# Design review: a minibinder for Cucurbita maxima 16 kDa phloem protein 1

The target is 16 kDa phloem protein 1 from Cucurbita maxima.

Target sequence: GMGMMEVHLISGKGLQAHDPLNKPIDPYAEINFKGQERMSKVAKNAGPNPLWDEKFKFLAEYPGSGGDFHILFKVMDHDAIDGDDYIGDVKIDVKNLLAEGVRKGKSEMPPRMYHVLAHKIHFKGEIEVGVSFKLQGGGGCGGCYPWEN

Starting binder sequence: MLTPEEREERRERYYEEFERMYQRGDPAYEEFRDRLQERLNEGTEAGLSEEEIVELERATMEEFFRRYNQ

Co-folded model of the target and the binder:
């Protein structure tokens, strides 16, 4: 089945660039799911505890093709002068979310904290993320979309 | 038992080895990273303290490198 997945990127906690004494970082996140890329706003001068409170919509199919149902969050520190610095990644497995949503018409993973890990497995704080899914075409009224209900 | 200094040195070697695995594209890196992240997220959901999360990270890294180096 096909539907709309909504990712709610809420906040960060304890995020660290490699130079934590060097002033507030400007965190943002790049989000990828099945080749669909989104980018949050830069939380300018937010430091280690940004508030983004942004929602992103992705087309999602289950079972579809392929077996990988992870959302990849790449957390970055924006630097207009020297290029952006990588903070770390979060991967969220949504296979069960999508499977339930196809069976029941909708599903959700309530917001919770996810640990941000750098390439060398350093814990670099957390981000707060919620995810929901609504099956398309199952709840039809003329001109309505499943994710609007 | 290891002294605090010896524990930190061992921890640093684990981190350095993971960086090397990442740089060379070792397929074991992604599996371990996914497993570590899952454990830490489960620990947070279960209400583990920050100290318990740090210990969970350490124990998971030690378990991985014990098996990886065999």
């Amino acid at each position: 089945g096909m539907g709309m997945m909504e990712v709610h990127l809420i906040s960060g906690k304890g995020l660290q660039a490699h130079d934590p004494l060097n002033k507030p970082i400007d965190p943002y996140a790049e989000i990828n799911f099945k080749g669909q890329e989104r980018m949050s706003k830069v939380a300018k001068n937010a430091g280690p505890n940004p508030l983004w409170d942004e929602k992103f919509k992705f087309l999602a199919e289950y079972p579809g093709s392929g077996g990988d149902f992870h959302i990849l969050f790449k957390v970055m520190d924006h630097d207009a002068i020297d290029g952006d610095d990588y903070i770390g990644d979060v991967k969220i497995d949504v296979k069960n979310l999508l499977a339930e949503g196809v069976r029941k018409g909708k599903s959700e993973m309530p917001p919770r904290m996810y640990h941000v890990l750098a390439h060398k497995i350093h814990f670099k704080g957390e981000i707060e993320v919620g995810v929901s899914f609504k099956l398309q075409g199952g709840g039809g009224c003329g001109g309505c979309y499943p994710w609007e209900n | 038992m290891l002294t605090p200094e010896e524990r930190e040195e061992r921890r640093e070697r684990y981190y350095e080895e993971f960086e090397r695995m990442y740089q060379r594209g070792d397929p074991a890196y992604e599996e371990f990273r996914d497993r570590l992240q899952e454990r830490l997220n489960e620990g947070t959901e279960a209400g583990l303290s920050e100290e318990e999360i740090v210990e969970l990270e350490r124990a998971t890294m030690e378990e991985f490198f014990r098996r990886y180096n065999q």

All structures and binding changes here are computed predictions, not laboratory measurements.

## 1. Leu36Phe + Glu57Ile

Binder Leu36 lies in helix 2 and Glu57 in helix 3. Neither has assignable contacts, because the starting design has no reliable placement on the target. With these replacements, predicted affinity will probably stay just as poor. The mutant cannot be placed either, and the starting sequence remains the working design.

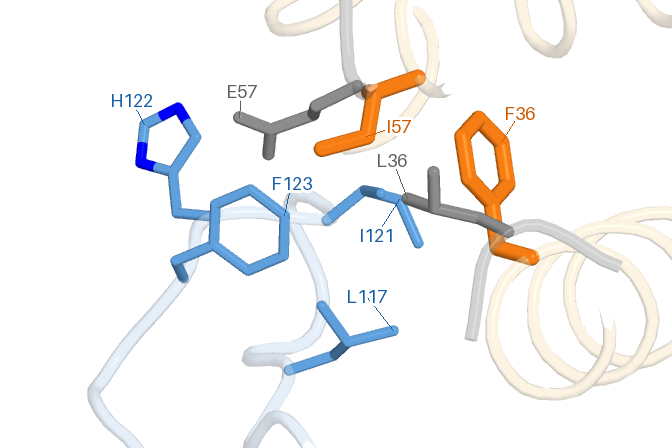
Leu36Phe + Glu57Ile with target Leu117, Ile121, His122 and Phe123, showing old side chains in gray, new ones in orange and target residues in blue. Only one of the repeated predictions is pictured each time, with dashes for its possible hydrogen bonds; the description keeps to bonds found in a majority of the models.

## 2. Tyr15Gly

Binder Tyr15, in helix 1, likewise has no known partner. Tyr15Gly likely makes the design a far tighter binder in the prediction, and it is carried forward. Gly15 just grazes target Lys120 and His122. Removing the ring plausibly lets helix 1 approach a surface with little room for a side chain.

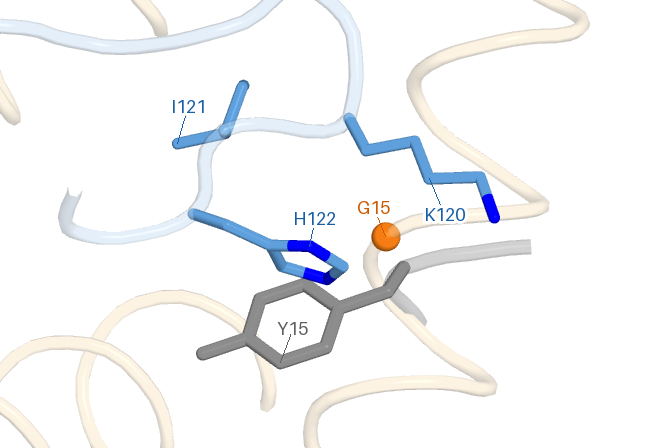
Tyr15Gly with target Lys120, Ile121 and His122.

## 3. Thr44Ser + Ile53Leu

Binder Thr44, in helix 2, hydrogen-bonds to target His115 and Glu126, while Ile53, in helix 3, rests against the same histidine. With both replacements present, the binder's hold is expected to loosen, so neither is kept.

Ser44 retains the hydrogen bonds, but Leu53 only brushes the histidine. Binder Asn41 leaves target Tyr114, and target Lys120 trades its contacts with binder Glu12 and Glu19 for a salt bridge to Glu16. Poorer packing may be responsible, though neither replacement can be blamed alone.

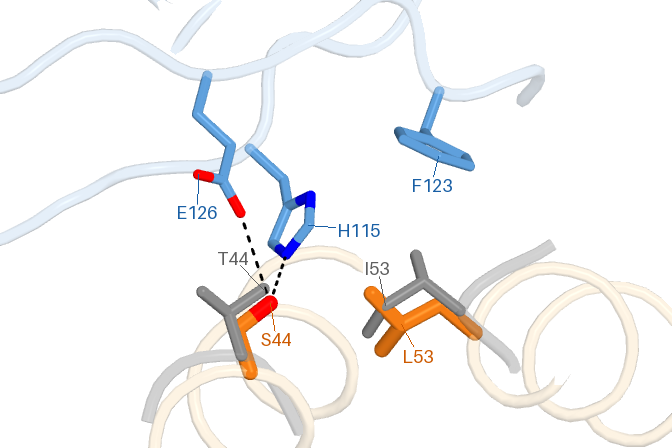
Thr44Ser + Ile53Leu with target His115, Phe123 and Glu126.

## 4. Arg11Met + Glu57Ala

Binder Arg11, in helix 1, and Glu57 both lie against target His122, and Glu57 hydrogen-bonds to the backbone of target Phe123. Benchmarked against the working design, this mutant ranks higher for predicted binding and takes its place.

Met11 has no steady partner, while binder Ala57 and Leu40 now meet target Phe123. Binder Gln37 gains contact with target Lys91, and Glu16 replaces Glu12 in the salt bridge to target Lys120. A closer nonpolar fit around the phenylalanine may outweigh the lost contacts.

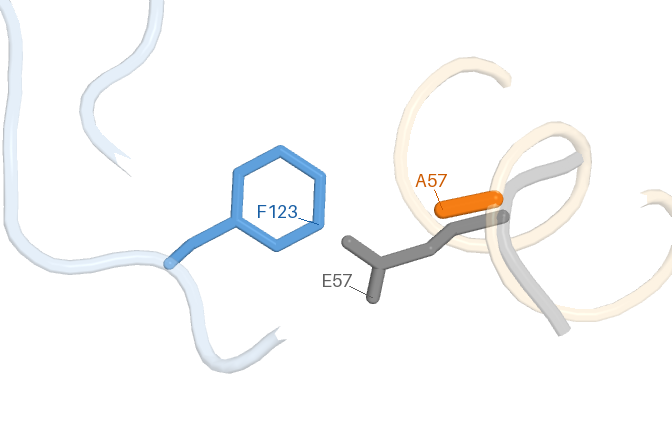
Glu57Ala with target Phe123, the old binder overlaid on the new pose.

## 5. Arg33Ser + Gln37His + Glu38Asp + Ile53Leu

In binder helix 2, Arg33 touches target Leu117 and hydrogen-bonds to the Asp89 backbone. Binder Gln37 lies on target Val90 and Lys91, bonding to the latter's backbone, while Glu38 has no steady partner. Binder Ile53 touches target His115 and Phe123. The combined change is predicted to help binding, and all four replacements enter the working design.

Ser33 hydrogen-bonds to target Lys91, and His37 spans target Asp89, Val90, Lys91 and Leu117. Asp38 hydrogen-bonds to target His70, despite the like charge of target Asp93 nearby, and Leu53 keeps the His115 contact. A flat ring flanked by short polar groups may suit these strands, but the credit belongs to the set.

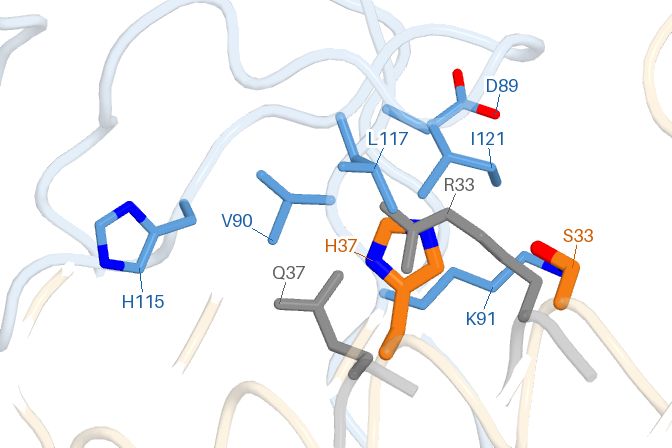
Gln37His + Arg33Ser with target Asp89, Val90, Lys91 and Leu117.

## 6. Asp34Thr + Thr44Ser

Binder Asp34, in helix 2, forms a salt bridge with target Lys91, touches His70 and sits near the like-charged Asp68. Binder Thr44 rests on target Arg112. The computed result is essentially unaltered binding, and the working design stands.

Thr34 hydrogen-bonds to the lysine and Ser44 to the arginine. Relief of charge repulsion may offset the lost salt bridge.

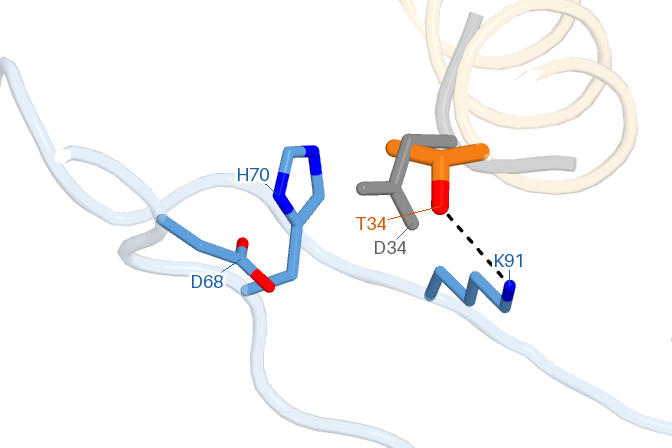
Asp34Thr with target Asp68, His70 and Lys91.

## 7. Glu45Tyr + Glu50Asp

Binder Glu45, in helix 2, forms a salt bridge with target Arg112, while Glu50, in helix 3, makes no stable contact. If both are replaced, predicted affinity will probably stay about level, so neither replacement is kept.

Tyr45 lies against the arginine, and Asp50 grazes target His115. Ring packing, along with new contacts from binder Thr44 and Ala57, may substitute for the charge pair.

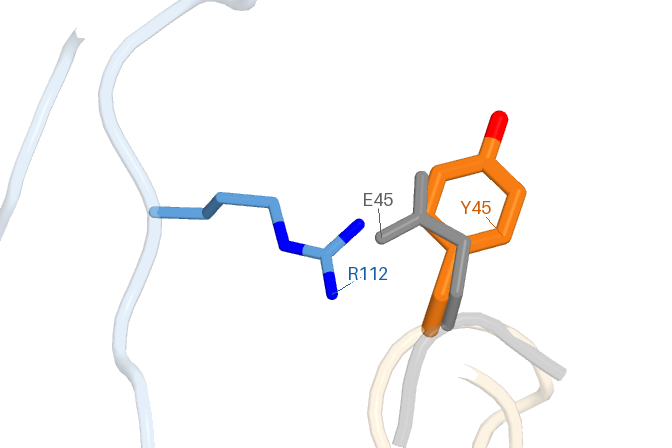
Glu45Tyr with target Arg112.

## 8. Gly15Tyr + Glu16Tyr + Tyr22Lys + His37Glu

In binder helix 1, Gly15 and Glu16 skim the target's His119–Lys120 loop, and Tyr22 rests on that histidine. Binder His37 covers target Asp89 to Lys91 and Leu117. These replacements likely make a far looser binder than the working design in the prediction, and they are dropped.

No reliable placement remains. Restoring Tyr15 may bring back crowding, and Glu37 could be repelled by target Asp89.

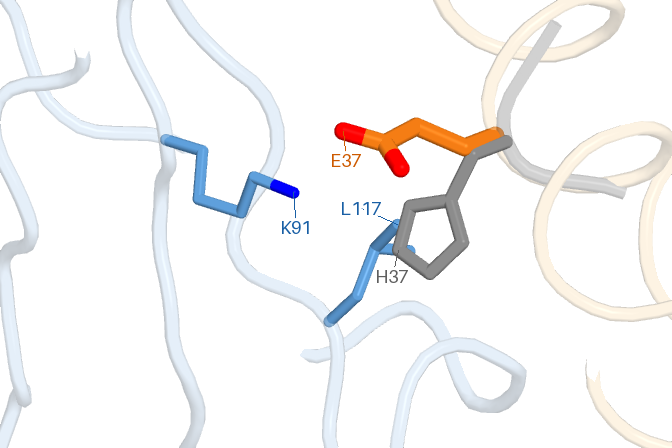
His37Glu with target Lys91 and Leu117, the old binder overlaid on the new pose.

## 9. Gly15Phe + Phe18Leu + Ser33Tyr + His37Arg

Binder Gly15 skims the target loop, and Phe18, a turn further along, contacts target Ile121. Binder Ser33 bonds to target Lys91, beside the patch that His37 covers. Provided all four replacements are present, the modelled hold loosens sharply, and the mutant is set aside.

Its position on the target is too uncertain to assign contacts. Large rings at two formerly small positions could obstruct binding, but that cause is not isolated.

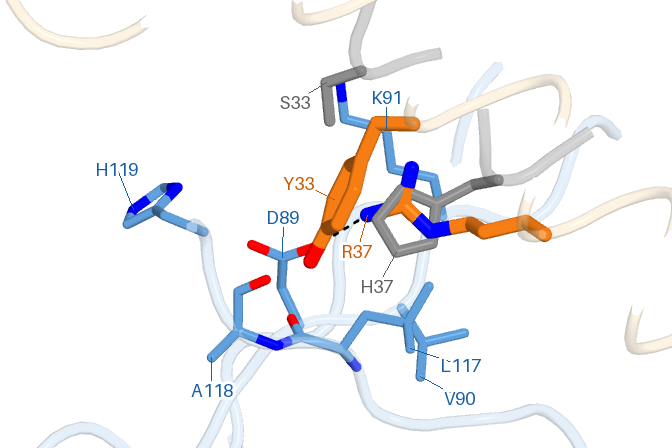
His37Arg + Ser33Tyr with target Asp89, Val90, Lys91 and Leu117.

## 10. Ser33Asp + His37Ile

Binder Ser33 and His37 both engage target Lys91, by hydrogen bonding and packing respectively. Against the working design, this mutant ranks far lower for predicted binding and is not kept.

There is no dependable pose to interpret. Branched isoleucine may fit poorly where a flat ring lay, or Asp33 may repel target Asp89.

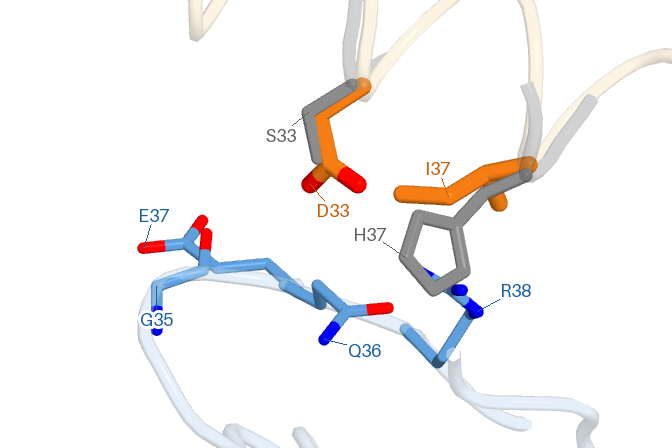
His37Ile + Ser33Asp with target Gly35, Gln36, Glu37 and Arg38, the old binder overlaid on the new pose.

## 11. Glu19Tyr + His37Phe + Thr44Ser + Glu45Ala

Binder Glu19, in helix 1, touches target His119 and forms a salt bridge with Lys120. Binder His37 covers its strand patch, and Thr44 and Glu45 engage target Arg112. The change is predicted to be roughly neutral for binding and is not adopted.

Phe37 keeps the histidine's partners, suggesting that ring shape matters here. Tyr19 still lies against the loop, while Ser44 and Ala45 make only glancing contact. A new salt bridge from binder Glu16 to target Lys120 may help offset those lost.

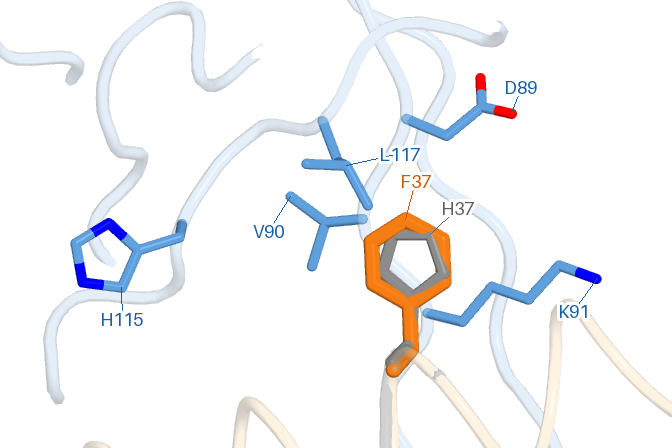
His37Phe with target Asp89, Val90, Lys91 and Leu117.

## 12. Glu19Tyr + Tyr22Asn + Leu36Ile + Asn41Gln

Binder Glu19 and Tyr22 contact the target loop, and Leu36 meets target Leu117 and Ile121. Binder Asn41, in helix 2, hydrogen-bonds to the target Lys91 backbone, touches Tyr114 and bonds to Arg112 through its own backbone. Computed binding is weaker, so the working design stays.

Ile36 keeps its partners, but Tyr19 lacks the salt bridge and Asn22 scarcely reaches target His119. Gln41 shifts to target Ile92 and Asp93, and binder Glu45 loses its salt bridge. Both the longer amide and the thinner loop contact may contribute.

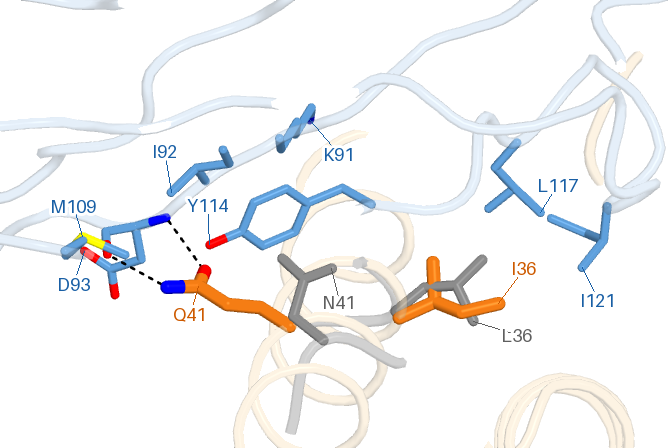
Asn41Gln + Leu36Ile with target Lys91, Ile92, Asp93, Tyr114, Leu117 and Ile121.

## 13. Glu19Tyr + His37Phe + Asp38Glu + Glu45Ala

Binder Asp38 hydrogen-bonds to target His70, close to Asp93. Binder Glu19, His37 and Glu45 engage the target's loop, strand patch and Arg112 respectively. With these replacements, predicted affinity will probably fall steeply, and none is kept.

Glu38 still bonds to the histidine but now presses against target Asp93, and binder Leu36 loses target Leu117 and Ile121. Mutant 11 differs only in having Asp38 and Ser44, so suspicion falls on the longer acid pushing like charges together.

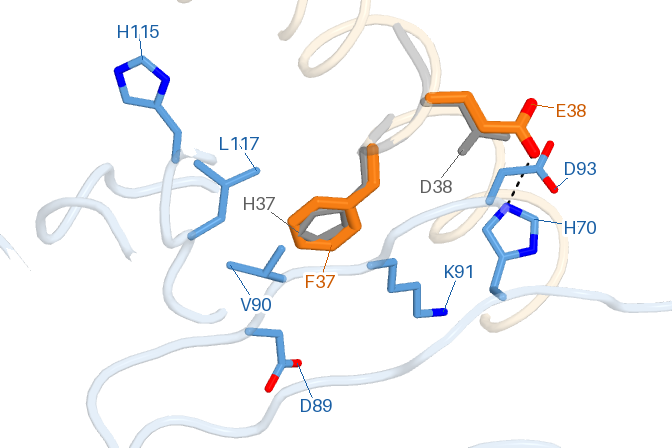
His37Phe + Asp38Glu with target His70, Lys91, Asp93 and Leu117.

## 14. Glu19Asp + His37Tyr + Asp38His + Asn41Asp

Binder Glu19 pairs with target Lys120, while binder His37, Asp38 and Asn41 hold the target strands around Lys91, His70 and Tyr114. Relative to the working design, the mutant is expected to be a far looser binder, and it is discarded.

Without a trustworthy placement, contacts cannot explain the loss. One possibility is that Asp41 cannot donate the side-chain hydrogen bond that asparagine offers the target backbone.

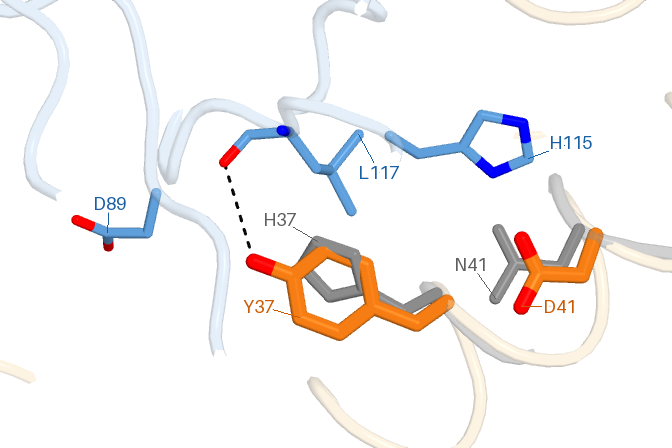
His37Tyr + Asn41Asp with target Asp89, His115 and Leu117, the old binder overlaid on the new pose.

## 15. Asn41Glu

Binder Asn41 links the target's Lys91 backbone with Arg112 and Tyr114. With Asn41Glu alone present, the predicted hold loosens greatly, so asparagine stays.

Glu41 still touches the tyrosine and gains a salt bridge with the arginine, but the backbone hydrogen bonds disappear. The mutants carrying glutamine or aspartate here also fare worse, which suggests that the site needs a short, neutral hydrogen-bond donor more than a charge pair.

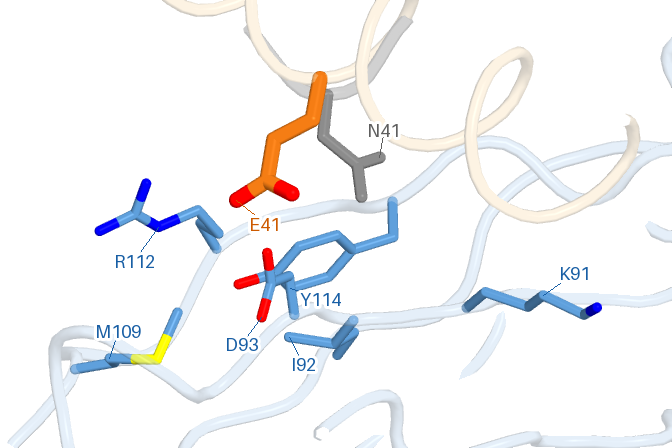
Asn41Glu with target Lys91, Asp93, Arg112 and Tyr114.

## 16. Asp34Thr

Binder Asp34 pairs with target Lys91, beside target His70 and Asp68. Benchmarked against the working design, Asp34Thr alone ranks about equally for predicted binding and is not adopted.

Thr34 keeps the histidine contact and hydrogen-bonds to the lysine, and binder Ala57 regains target Phe123. As in mutant 6, a neutral polar group appears sufficient.

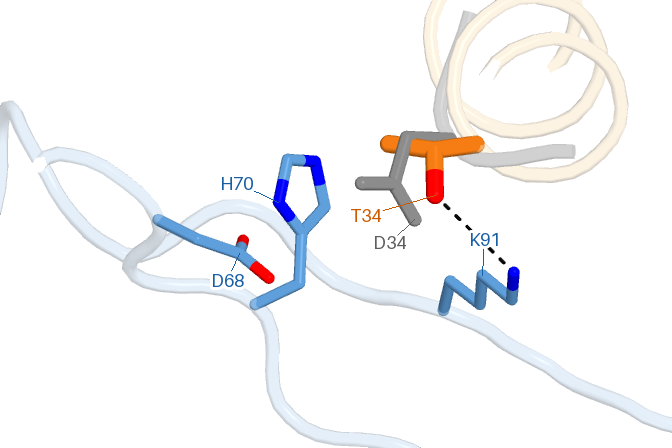
Asp34Thr with target Asp68, His70 and Lys91.

## 17. Gly15Ser + Glu31Arg + His37Gln + Asp38Glu

Binder Gly15 skims the target loop, and Glu31, in helix 2, has no steady partner. Binder His37 covers the strand patch, and Asp38 bonds to target His70. The change is predicted to hurt binding severely and is not carried forward.

The mutant has no credible placement. Adding a side chain at 15, removing the ring at 37 and lengthening the acid at 38 are all plausible causes.

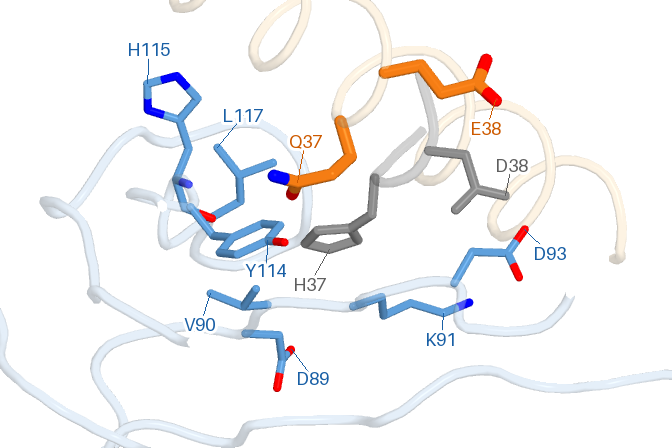
His37Gln + Asp38Glu with target Asp89, Lys91, Asp93 and Leu117.

## The final design and what the target favors

The best design is mutant 5, which carries Arg11Met + Tyr15Gly + Arg33Ser + Gln37His + Glu38Asp + Ile53Leu + Glu57Ala. It is predicted to bind far better than the start, with a confidently modelled interface.

Final binder sequence: MLTPEEREERMERYGEEFERMYQRGDPAYEEFSDRLHDRLNEGTEAGLSEEELVELARATMEEFFRRYNQ

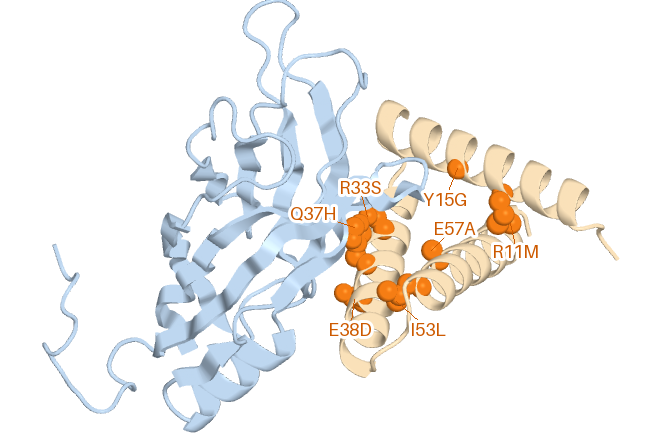
The final complex, with the target in pale blue, the binder in pale orange and side chains that differ from the start as orange spheres.

The predictions favor glycine at binder position 15, the only replacement to give a large gain by itself. Nearby, binder Phe18, Glu19 and Tyr22 hold the target from His119 to Ile121. Nonpolar binder residues Leu36, Leu40, Leu53, Val54 and Met61 cover target His115, Leu117, Ile121 and Phe123.

Along binder helix 2, the predictions favor asparagine at 41 for backbone hydrogen bonding. They also favor a small polar residue at 33, a flat ring such as histidine or phenylalanine at 37 and the short acid aspartate at 38, although these three preferences rest on combined replacements. The salt bridges from binder positions 34 and 45 appear replaceable.

The predictions argue most directly against tyrosine at binder position 15 and glutamate at 41. Less directly, they disfavor other side chains at 15, nonaromatic replacements for His37 and glutamate at 38, next to target Asp93.